# Reading an antibody interface on secoisolariciresinol dehydrogenase

The surface this antibody Fv covers on secoisolariciresinol dehydrogenase, from the legume family (Fabaceae), is a stretch of β-strand with helices beside it. It mixes acidic side chains and lysines with nonpolar patches.

Target sequence: MASVSAVSAFVKRLEGKVAIITGGASGLGAATARLFSKHGAKVVIADIQDDLGLSVAKDLESASYVHCDVTKEEDVENAVNTTVSKHGKLDIMLNNAGISDKIKTSILDKTTTSLILRE

Starting antibody: VH: EVQLLESGGGLVQPGGSLRLSCAASGFSFDLYAMAWVRQAPGKGLEWVSRINDDGDSTHYADSVKGRFTISRDNSKNTLYLQMNSLRAEDTAVYYCAGISPRGVTYPDDNVRGPLDHWGQGTLVTVSS VL: DIQMTQSPSSLSASVGDRVTITCRASQSIDSYLAWYQQKPGKAPKLLIYKASSLQTGVPSRFSGSGSGTEFSLTISGLQPDDFATYYCQQYDSDPWTFGQGTKVEIK

Computed backbone of the complex, before any changes:
Amino acid sequence: MASVSAVSAFVKRLEGKVAIITGGASGLGAATARLFSKHGAKVVIADIQDDLGLSVAKDLESASYVHCDVTKEEDVENAVNTTVSKHGKLDIMLNNAGISDKIKTSILDKTTTSLILRE
Amino acid sequence: EVQLLESGGGLVQPGGSLRLSCAASGFSFDLYAMAWVRQAPGKGLEWVSRINDDGDSTHYADSVKGRFTISRDNSKNTLYLQMNSLRAEDTAVYYCAGISPRGVTYPDDNVRGPLDHWGQGTLVTVSS
Amino acid sequence: DIQMTQSPSSLSASVGDRVTITCRASQSIDSYLAWYQQKPGKAPKLLIYKASSLQTGVPSRFSGSGSGTEFSLTISGLQPDDFATYYCQQYDSDPWTFGQGTKVEIK
């Protein structure tokens, strides 16, 4: 378990950040989305469970939802492009739903923004 | 299992009024933006209006502004279109449709999205 | 208003043919373009969104391409079920506008 000081420092750095959370409609993804939003991040929930994802996004301030099947490169690319179009940037992408290494490499090759991929 | 069922169409004289309803089922209606699209007999599709999930953001085609009002009652899972000052050119089949979160982030400030579910339509005829 | 111009207005083709319908926007709509299929007496059905993304349940013989002002819908291996009128639609800005439609008929 990370120390309370390390978690507090990470969370303070979330203010104004733009994050995509794959698998964000339920489970750990939804919990992470709520935590990030609580600490001032703009969160985009990327999932295939539309009703659940829309519900989580509606519960949170500055959150939104995009339909994204992480097994499809075009869906992941759309999630990134739409997020950048809406917010002007993308700072964090949490790979909670398991985007493949091939898709991650393709996205990084095509983006000009700073991006942190987390699992 | 998603179903949209329009009602309230009929024959009305120019200058008259009609209220269209669209009953929604099979999905969480209060999470989705909605639209009305019309099609004059033998003609193409024309977007009429759209409304966000909470009902506080509405958009209209220029041809209907000031005459039509889109609204929704999320407790009844129902979308409405109040049509006033009807004209012959308003004669059309009126469809309600769901605005999809696919290809956009939802909610969108401009309530944008493709129309992924459509009702069967209800005919409005404006004739003297 | 953004005008959407479809070409051709109608076409005749045989089962198995590859057909392409084009749609031109009078100004850039980025990729905020959808394609719909409509059969007589029925509501439209969404085929393609965001210019090139295939809607769930739509056969893979349908594909879309383009961005900015020039877009196309391609049906590879036309089937009897594909007889319909096809509409493009921009949802970038108000008012949302549709193309005039392209009627696809079988020979």

Numbering runs sequentially along each chain, not by an antibody scheme. All structures and outcomes here are computed: a prediction of the interface decides each comparison, and nothing has been assayed.

At the start, heavy-chain CDR-H1 and CDR-H2 face the target helix carrying Asp51, Leu54 and Lys58. CDR-H3 follows the strand around target Tyr65 and reaches target Thr82 and Lys86, while light-chain Lys50 hydrogen-bonds to target Asn78 and Thr82. Each step makes one or two swaps in the working design, the best so far, and is compared with it.

## The heavy-chain loops around target Leu54

Step 1 combines heavy-chain Asp54Arg and Tyr106Pro. Asp54, in CDR-H2, forms a salt bridge with target Lys58. Tyr106, in CDR-H3, rests against target Leu54 and shares a backbone hydrogen bond with target Tyr65.

The pair scores far below the starting design, and no reliable pose emerges. Either swap could be responsible: arginine puts a positive charge beside a lysine, while proline removes both the aromatic ring and the backbone NH.

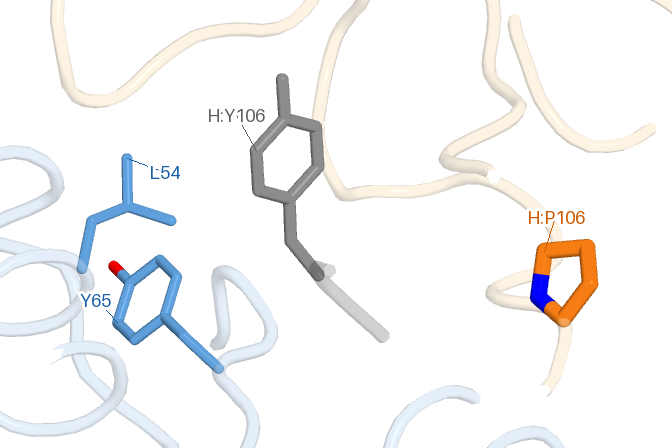
Heavy-chain Tyr106Pro is laid onto the earlier pose near target Leu54 and Tyr65, with the old side chain gray, the new one orange and target residues blue. Here and below, any dashes link polar atoms that lie close in one sampled model; a bond that most other predictions lack is treated as absent in the text.

Step 2 tries heavy-chain Leu31Tyr and Tyr32Gly in CDR-H1. Leu31 lies against target Asp51, Leu54 and Ser55, and Tyr32 hydrogen-bonds to that aspartate and touches the same leucine. This is predicted to be very harmful, leaving the antibody's placement uncertain. Glycine cannot supply the side-chain contacts of Tyr32, and a ring at position 31 may crowd the helix.

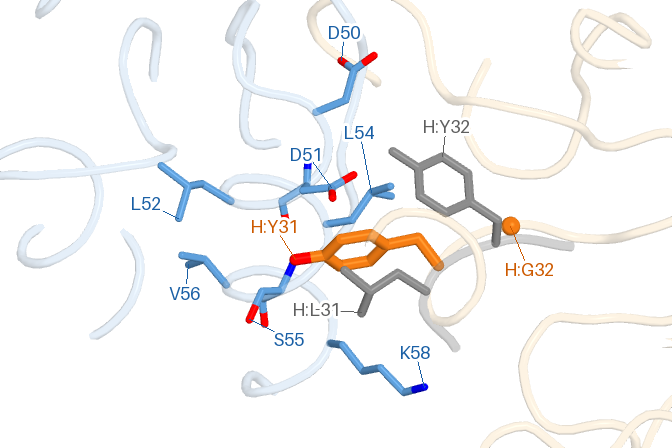
Heavy-chain Leu31Tyr and Tyr32Gly are overlaid on the earlier pose beside target Asp51, Leu54, Ser55 and Lys58.

Step 3 makes heavy-chain Pro101Ser and Tyr106Leu. Pro101, in CDR-H3, sits against target Asp50 and Tyr65, so both old residues meet that tyrosine. The variant comes out behind in the prediction.

The pose shifts, with Ser101 only grazing the target and Leu106 holding no steady contact. Heavy-chain Arg102 gains a salt bridge to target Asp50, but heavy-chain Ser28 loses its backbone bond to target Asp51, and heavy-chain Thr105 its packing against target Lys86. The loop probably seats less well without its two rings.

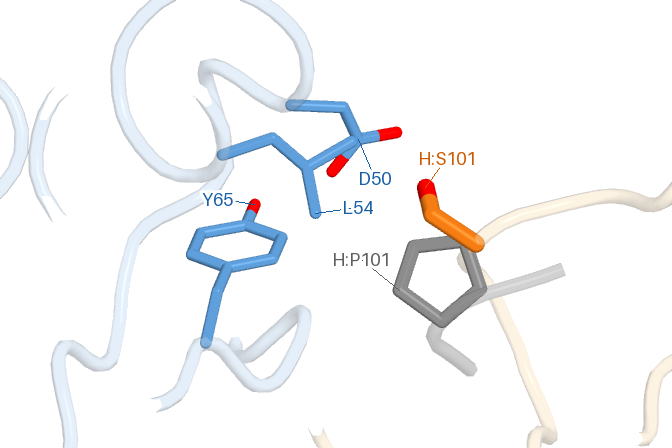
Heavy-chain Pro101Ser is shown with target Asp50, Leu54 and Tyr65.

In step 4, heavy-chain Tyr32Phe and Tyr106Phe take the hydroxyls off two rings that touch target Leu54. The result scores far below the working design and has no dependable pose. Losing the hydrogen bond from Tyr32 to target Asp51 is a plausible cause, although the other hydroxyl may matter too.

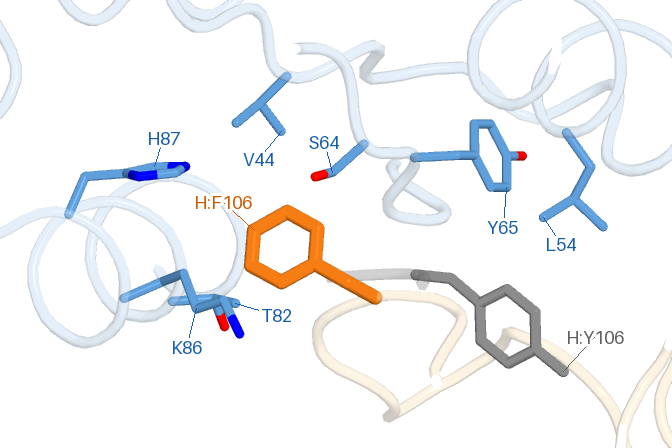
Heavy-chain Tyr106Phe appears among target residues including Leu54, Ser64, Tyr65 and Lys86.

Step 5 pairs heavy-chain Leu31Asp with Tyr106Lys, again changing two neighbours of target Leu54. It comes out far behind in the prediction, with no trustworthy placement. Charged groups are costly to pull out of water, and a leucine surface likely offers them little in return.

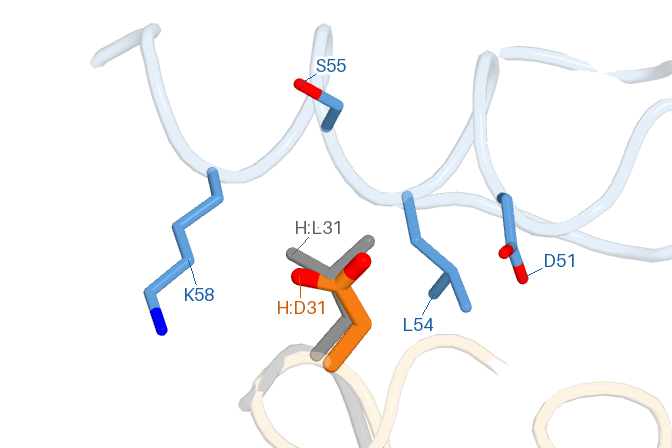
Heavy-chain Leu31Asp is set on the earlier pose with target Asp51, Leu54, Ser55 and Lys58.

Step 6 brings heavy-chain Asp30Gln and Tyr106Ser. Asp30, in CDR-H1, makes a backbone hydrogen bond to target Lys58, while Tyr106 links target Leu54 and Tyr65. Together the swaps are predicted to be harmful.

Gln30 merely brushes the lysine, and Ser106 has no lasting contact, perhaps being too small to span helix and strand. As in step 3, heavy-chain Arg102 gains its salt bridge and heavy-chain Thr105 loses packing against target Lys86.

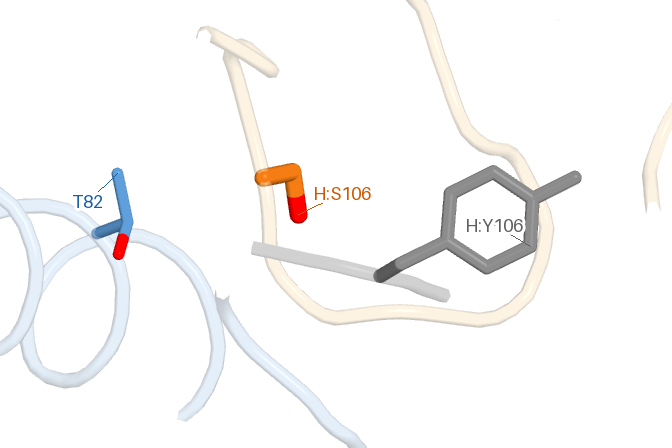
Heavy-chain Tyr106Ser is shown near target Thr82, with the old binder laid onto the new pose.

Step 7 tests heavy-chain Leu31Pro and Asp108Glu. Leu31 covers the helix around target Leu54, whereas Asp108, in CDR-H3, has no steady partner on the target. The variant scores far below the working design and cannot be placed with confidence. Proline may distort CDR-H1, though an indirect effect of the glutamate remains possible.

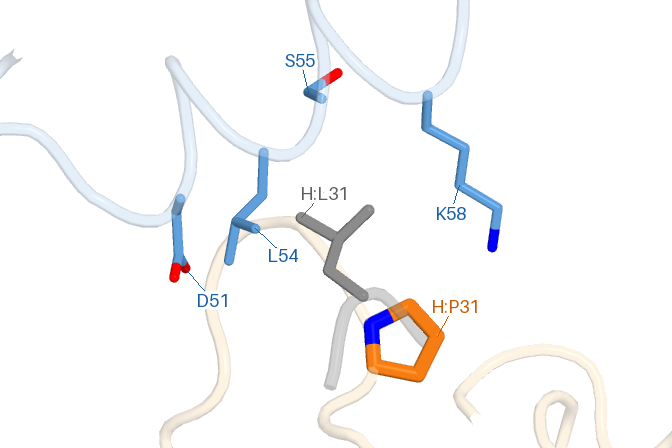
Heavy-chain Leu31Pro is superimposed on the earlier pose beside target Asp51, Leu54, Ser55 and Lys58.

## CDR-H3 and its neighbouring loops

Step 8 makes heavy-chain Pro101Arg, at the contact with target Asp50 and Tyr65, and heavy-chain Asp108Ser, which has no such contact. The combination is predicted to be very harmful, and the pose is unresolved. Arginine might seem a natural partner for the aspartate, but it may be too long for this spot.

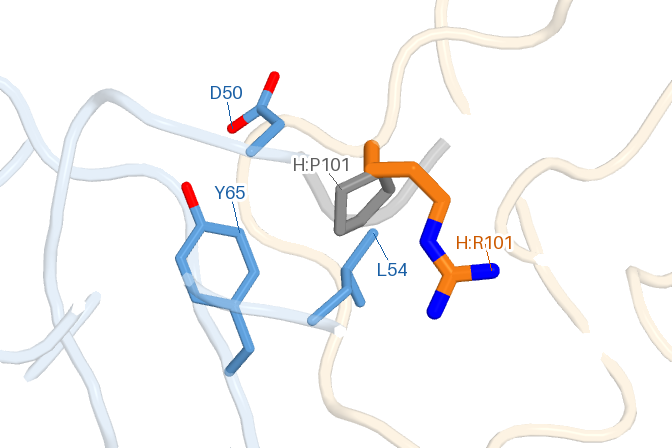
Heavy-chain Pro101Arg is drawn with target Asp50, Leu54 and Tyr65.

Step 9 joins heavy-chain Gly103Pro to light-chain Tyr32Phe in CDR-L1. The glycine skims target Asn78 and Thr82, and the tyrosine skims target Ser85. This pair comes out far behind in the prediction, without a reliable pose. Such faint contacts do not explain the loss; possibly CDR-H3 needs a backbone shape that proline cannot adopt.

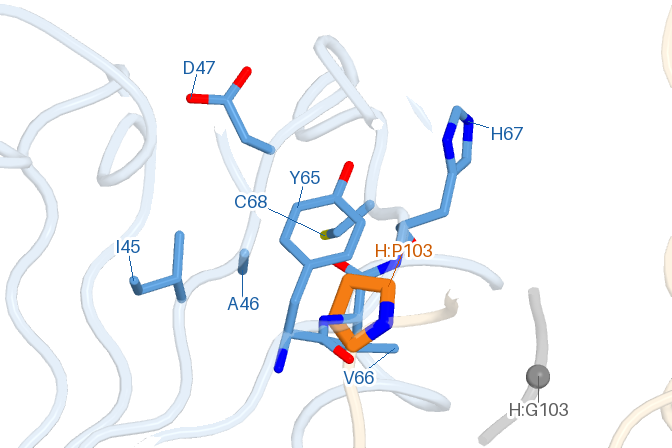
Heavy-chain Gly103Pro is laid onto the earlier pose near target residues including Tyr65, Val66 and His67.

Step 10 combines heavy-chain Asp30Gly and Thr105Leu. Asp30 has its backbone bond to target Lys58, while Thr105 touches target Thr82 and Lys86 and hydrogen-bonds to the latter. The variant scores above the starting design and becomes the working design.

Leu105 gives up the hydrogen bond, keeps both neighbours and also reaches target Val44 and Val66. Gly30 hardly meets target Lys58. Better filling of a nonpolar patch is the likely benefit, though the two swaps are not tested separately.

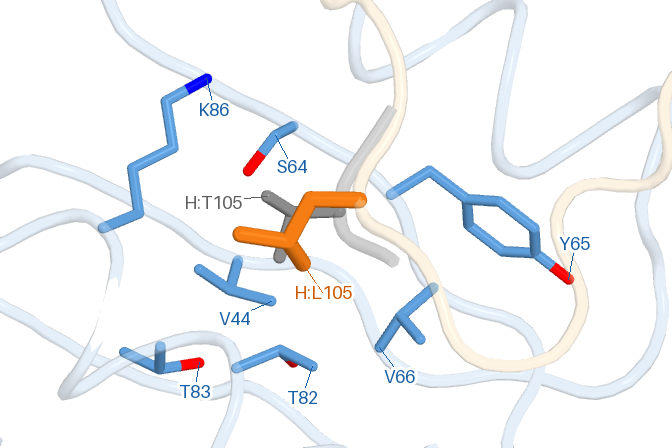
Heavy-chain Thr105Leu is shown with target residues including Val44, Val66, Thr82 and Lys86.

Step 11 is heavy-chain Leu31Met alone, replacing the CDR-H1 contact with target Asp51, Leu54 and Ser55. It scores below the working design. Methionine keeps target Leu54 and Ser55 but trades Asp51 for Lys58, suggesting that branched leucine fits this helix better than a longer, more flexible chain.

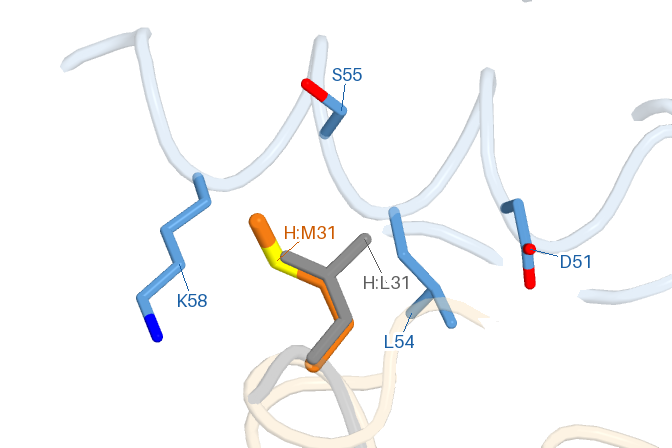
Heavy-chain Leu31Met appears beside target Asp51, Leu54, Ser55 and Lys58.

Step 12 makes heavy-chain Leu105Gln and light-chain Ser53Thr. Leu105 contacts target Val44, Val66, Thr82 and Lys86, while Ser53, in CDR-L2, just reaches target Glu74. These swaps are predicted to be very harmful.

Neither new residue holds a steady contact, and the pose moves. Heavy-chain Ser28 loses its packing and backbone bond to target Asp51, and heavy-chain Pro101 loses a backbone bond it has in the working design with target His67. Heavy-chain Arg102 again gains its salt bridge. Polar glutamine probably suits the valines poorly, in line with step 10.

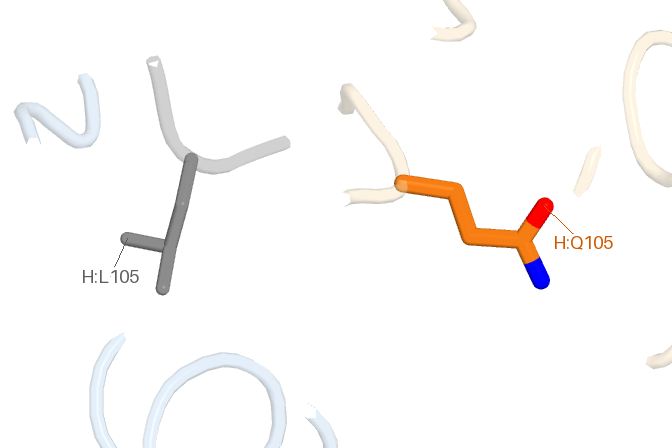
Heavy-chain Leu105Gln is shown with the old binder laid onto the new pose and no target residue near enough to draw.

## Around target Asp50 and Asp51

Step 13 tries heavy-chain Ser28Arg and Gly30Asp, the latter restoring the starting residue. Ser28 touches target Asp51 and hydrogen-bonds to it through both backbone and side chain, while Gly30 grazes target Lys58. The pair comes out ahead in the prediction, and both swaps are kept.

Arg28 retains the packing and backbone bond, and Asp30 recovers its backbone bond to target Lys58. That bond may help, as may a positive charge near the acidic patch, although Arg28 shows no salt bridge. Neither swap can take sole credit.

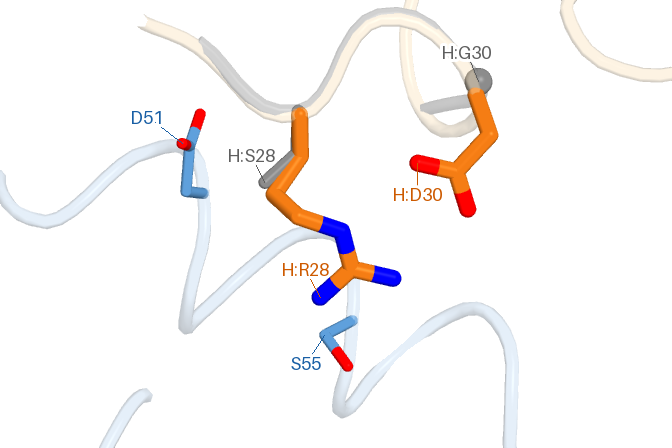
Heavy-chain Ser28Arg and Gly30Asp are drawn with target Asp51 and Ser55.

Step 14 is heavy-chain Pro101Val. By now the proline contacts target Asp50, Leu54 and Tyr65 and has the backbone bond to target His67. The swap is predicted to be helpful and joins the working design.

Valine keeps the three packing partners without that bond. Elsewhere in the heavy chain, Arg102 gains the salt bridge to target Asp50, Leu105 meets target Ser64, and Tyr106 settles against target Tyr65. A compact side chain free of proline's constraint may let the whole loop seat better.

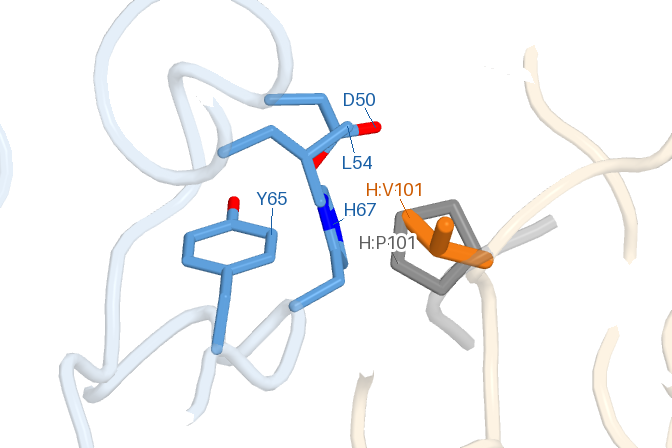
Heavy-chain Pro101Val is shown with target Asp50, Leu54, Tyr65 and His67.

Step 15 makes heavy-chain Val101Tyr at the same contact with target Asp50, Leu54 and Tyr65. It comes out behind in the prediction, so valine stays. Tyrosine touches only target Leu54, which suggests that its ring is too large to nestle among all three.

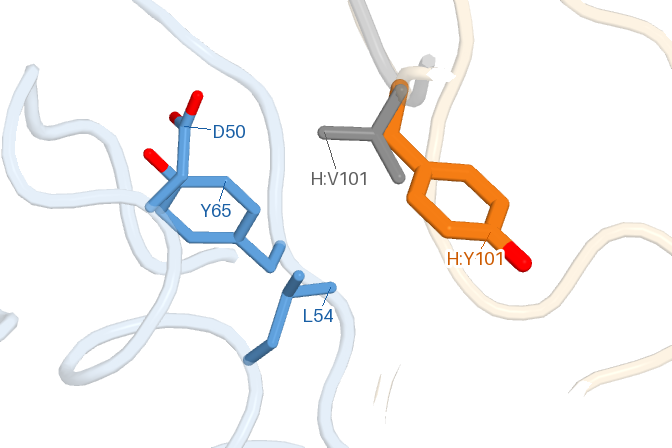
Heavy-chain Val101Tyr appears with target Asp50, Leu54 and Tyr65.

## The strand and the light-chain edge

Step 16 pairs heavy-chain Val104Phe with light-chain Lys50Ser. Val104 lightly touches target Tyr65 and Val66, and Lys50, in CDR-L2, now only brushes target Asn78. The variant scores below the working design and is dropped.

Phe104 makes the same faint contacts, and Ser50 has no steady ones. In the heavy chain, Arg102 loses its salt bridge, Tyr106 its packing against target Tyr65, and Pro107 its contact with target Ser64. Either swap may unsettle CDR-H3.

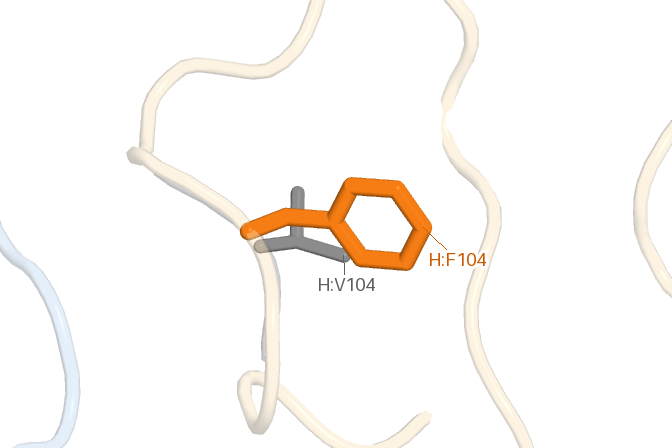
Heavy-chain Val104Phe is shown with no target residue close enough to draw.

## The interface as a whole

The best design overall comes from step 14 and carries heavy-chain Ser28Arg, Pro101Val and Thr105Leu. It scores far above the start, and its interface is predicted with confidence.

Final antibody: VH: EVQLLESGGGLVQPGGSLRLSCAASGFRFDLYAMAWVRQAPGKGLEWVSRINDDGDSTHYADSVKGRFTISRDNSKNTLYLQMNSLRAEDTAVYYCAGISVRGVLYPDDNVRGPLDHWGQGTLVTVSS VL: DIQMTQSPSSLSASVGDRVTITCRASQSIDSYLAWYQQKPGKAPKLLIYKASSLQTGVPSRFSGSGSGTEFSLTISGLQPDDFATYYCQQYDSDPWTFGQGTKVEIK

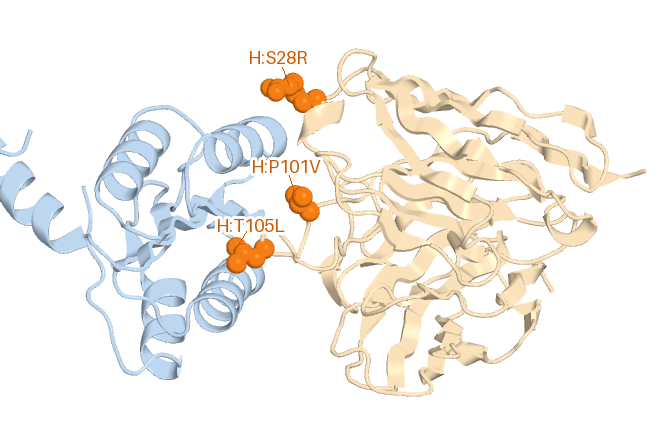
The whole final complex is shown with the target pale blue, the binder pale orange and the side chains that differ from the start as orange spheres.

On this target, the predictions favor an interface carried by the heavy chain. Against the helix, they favor branched heavy-chain Leu31 on target Leu54, heavy-chain Tyr32 hydrogen-bonded to target Asp51, and acidic heavy-chain Asp53 and Asp54 beside target Lys58. Heavy-chain Arg28 and Asp30 are favored as a pair, each making a backbone hydrogen bond.

In heavy-chain CDR-H3, they favor compact, nonpolar valine at 101 and leucine at 105, which reaches target Val44. Heavy-chain Tyr106 ties helix to strand, with neighbouring Pro107 against target Ser64. Every variant replacing that tyrosine scores lower, though each also carries a second swap. The salt bridge from heavy-chain Arg102 to target Asp50 belongs to the final interface, but it also appears in losing variants and is not enough alone.

The predictions argue against new prolines in these loops, long or bulky side chains at heavy-chain 101, and trading the packing residues at heavy-chain 31, 105 and 106 for charged or strongly polar ones. Even conservative swaps deserve care around target Leu54.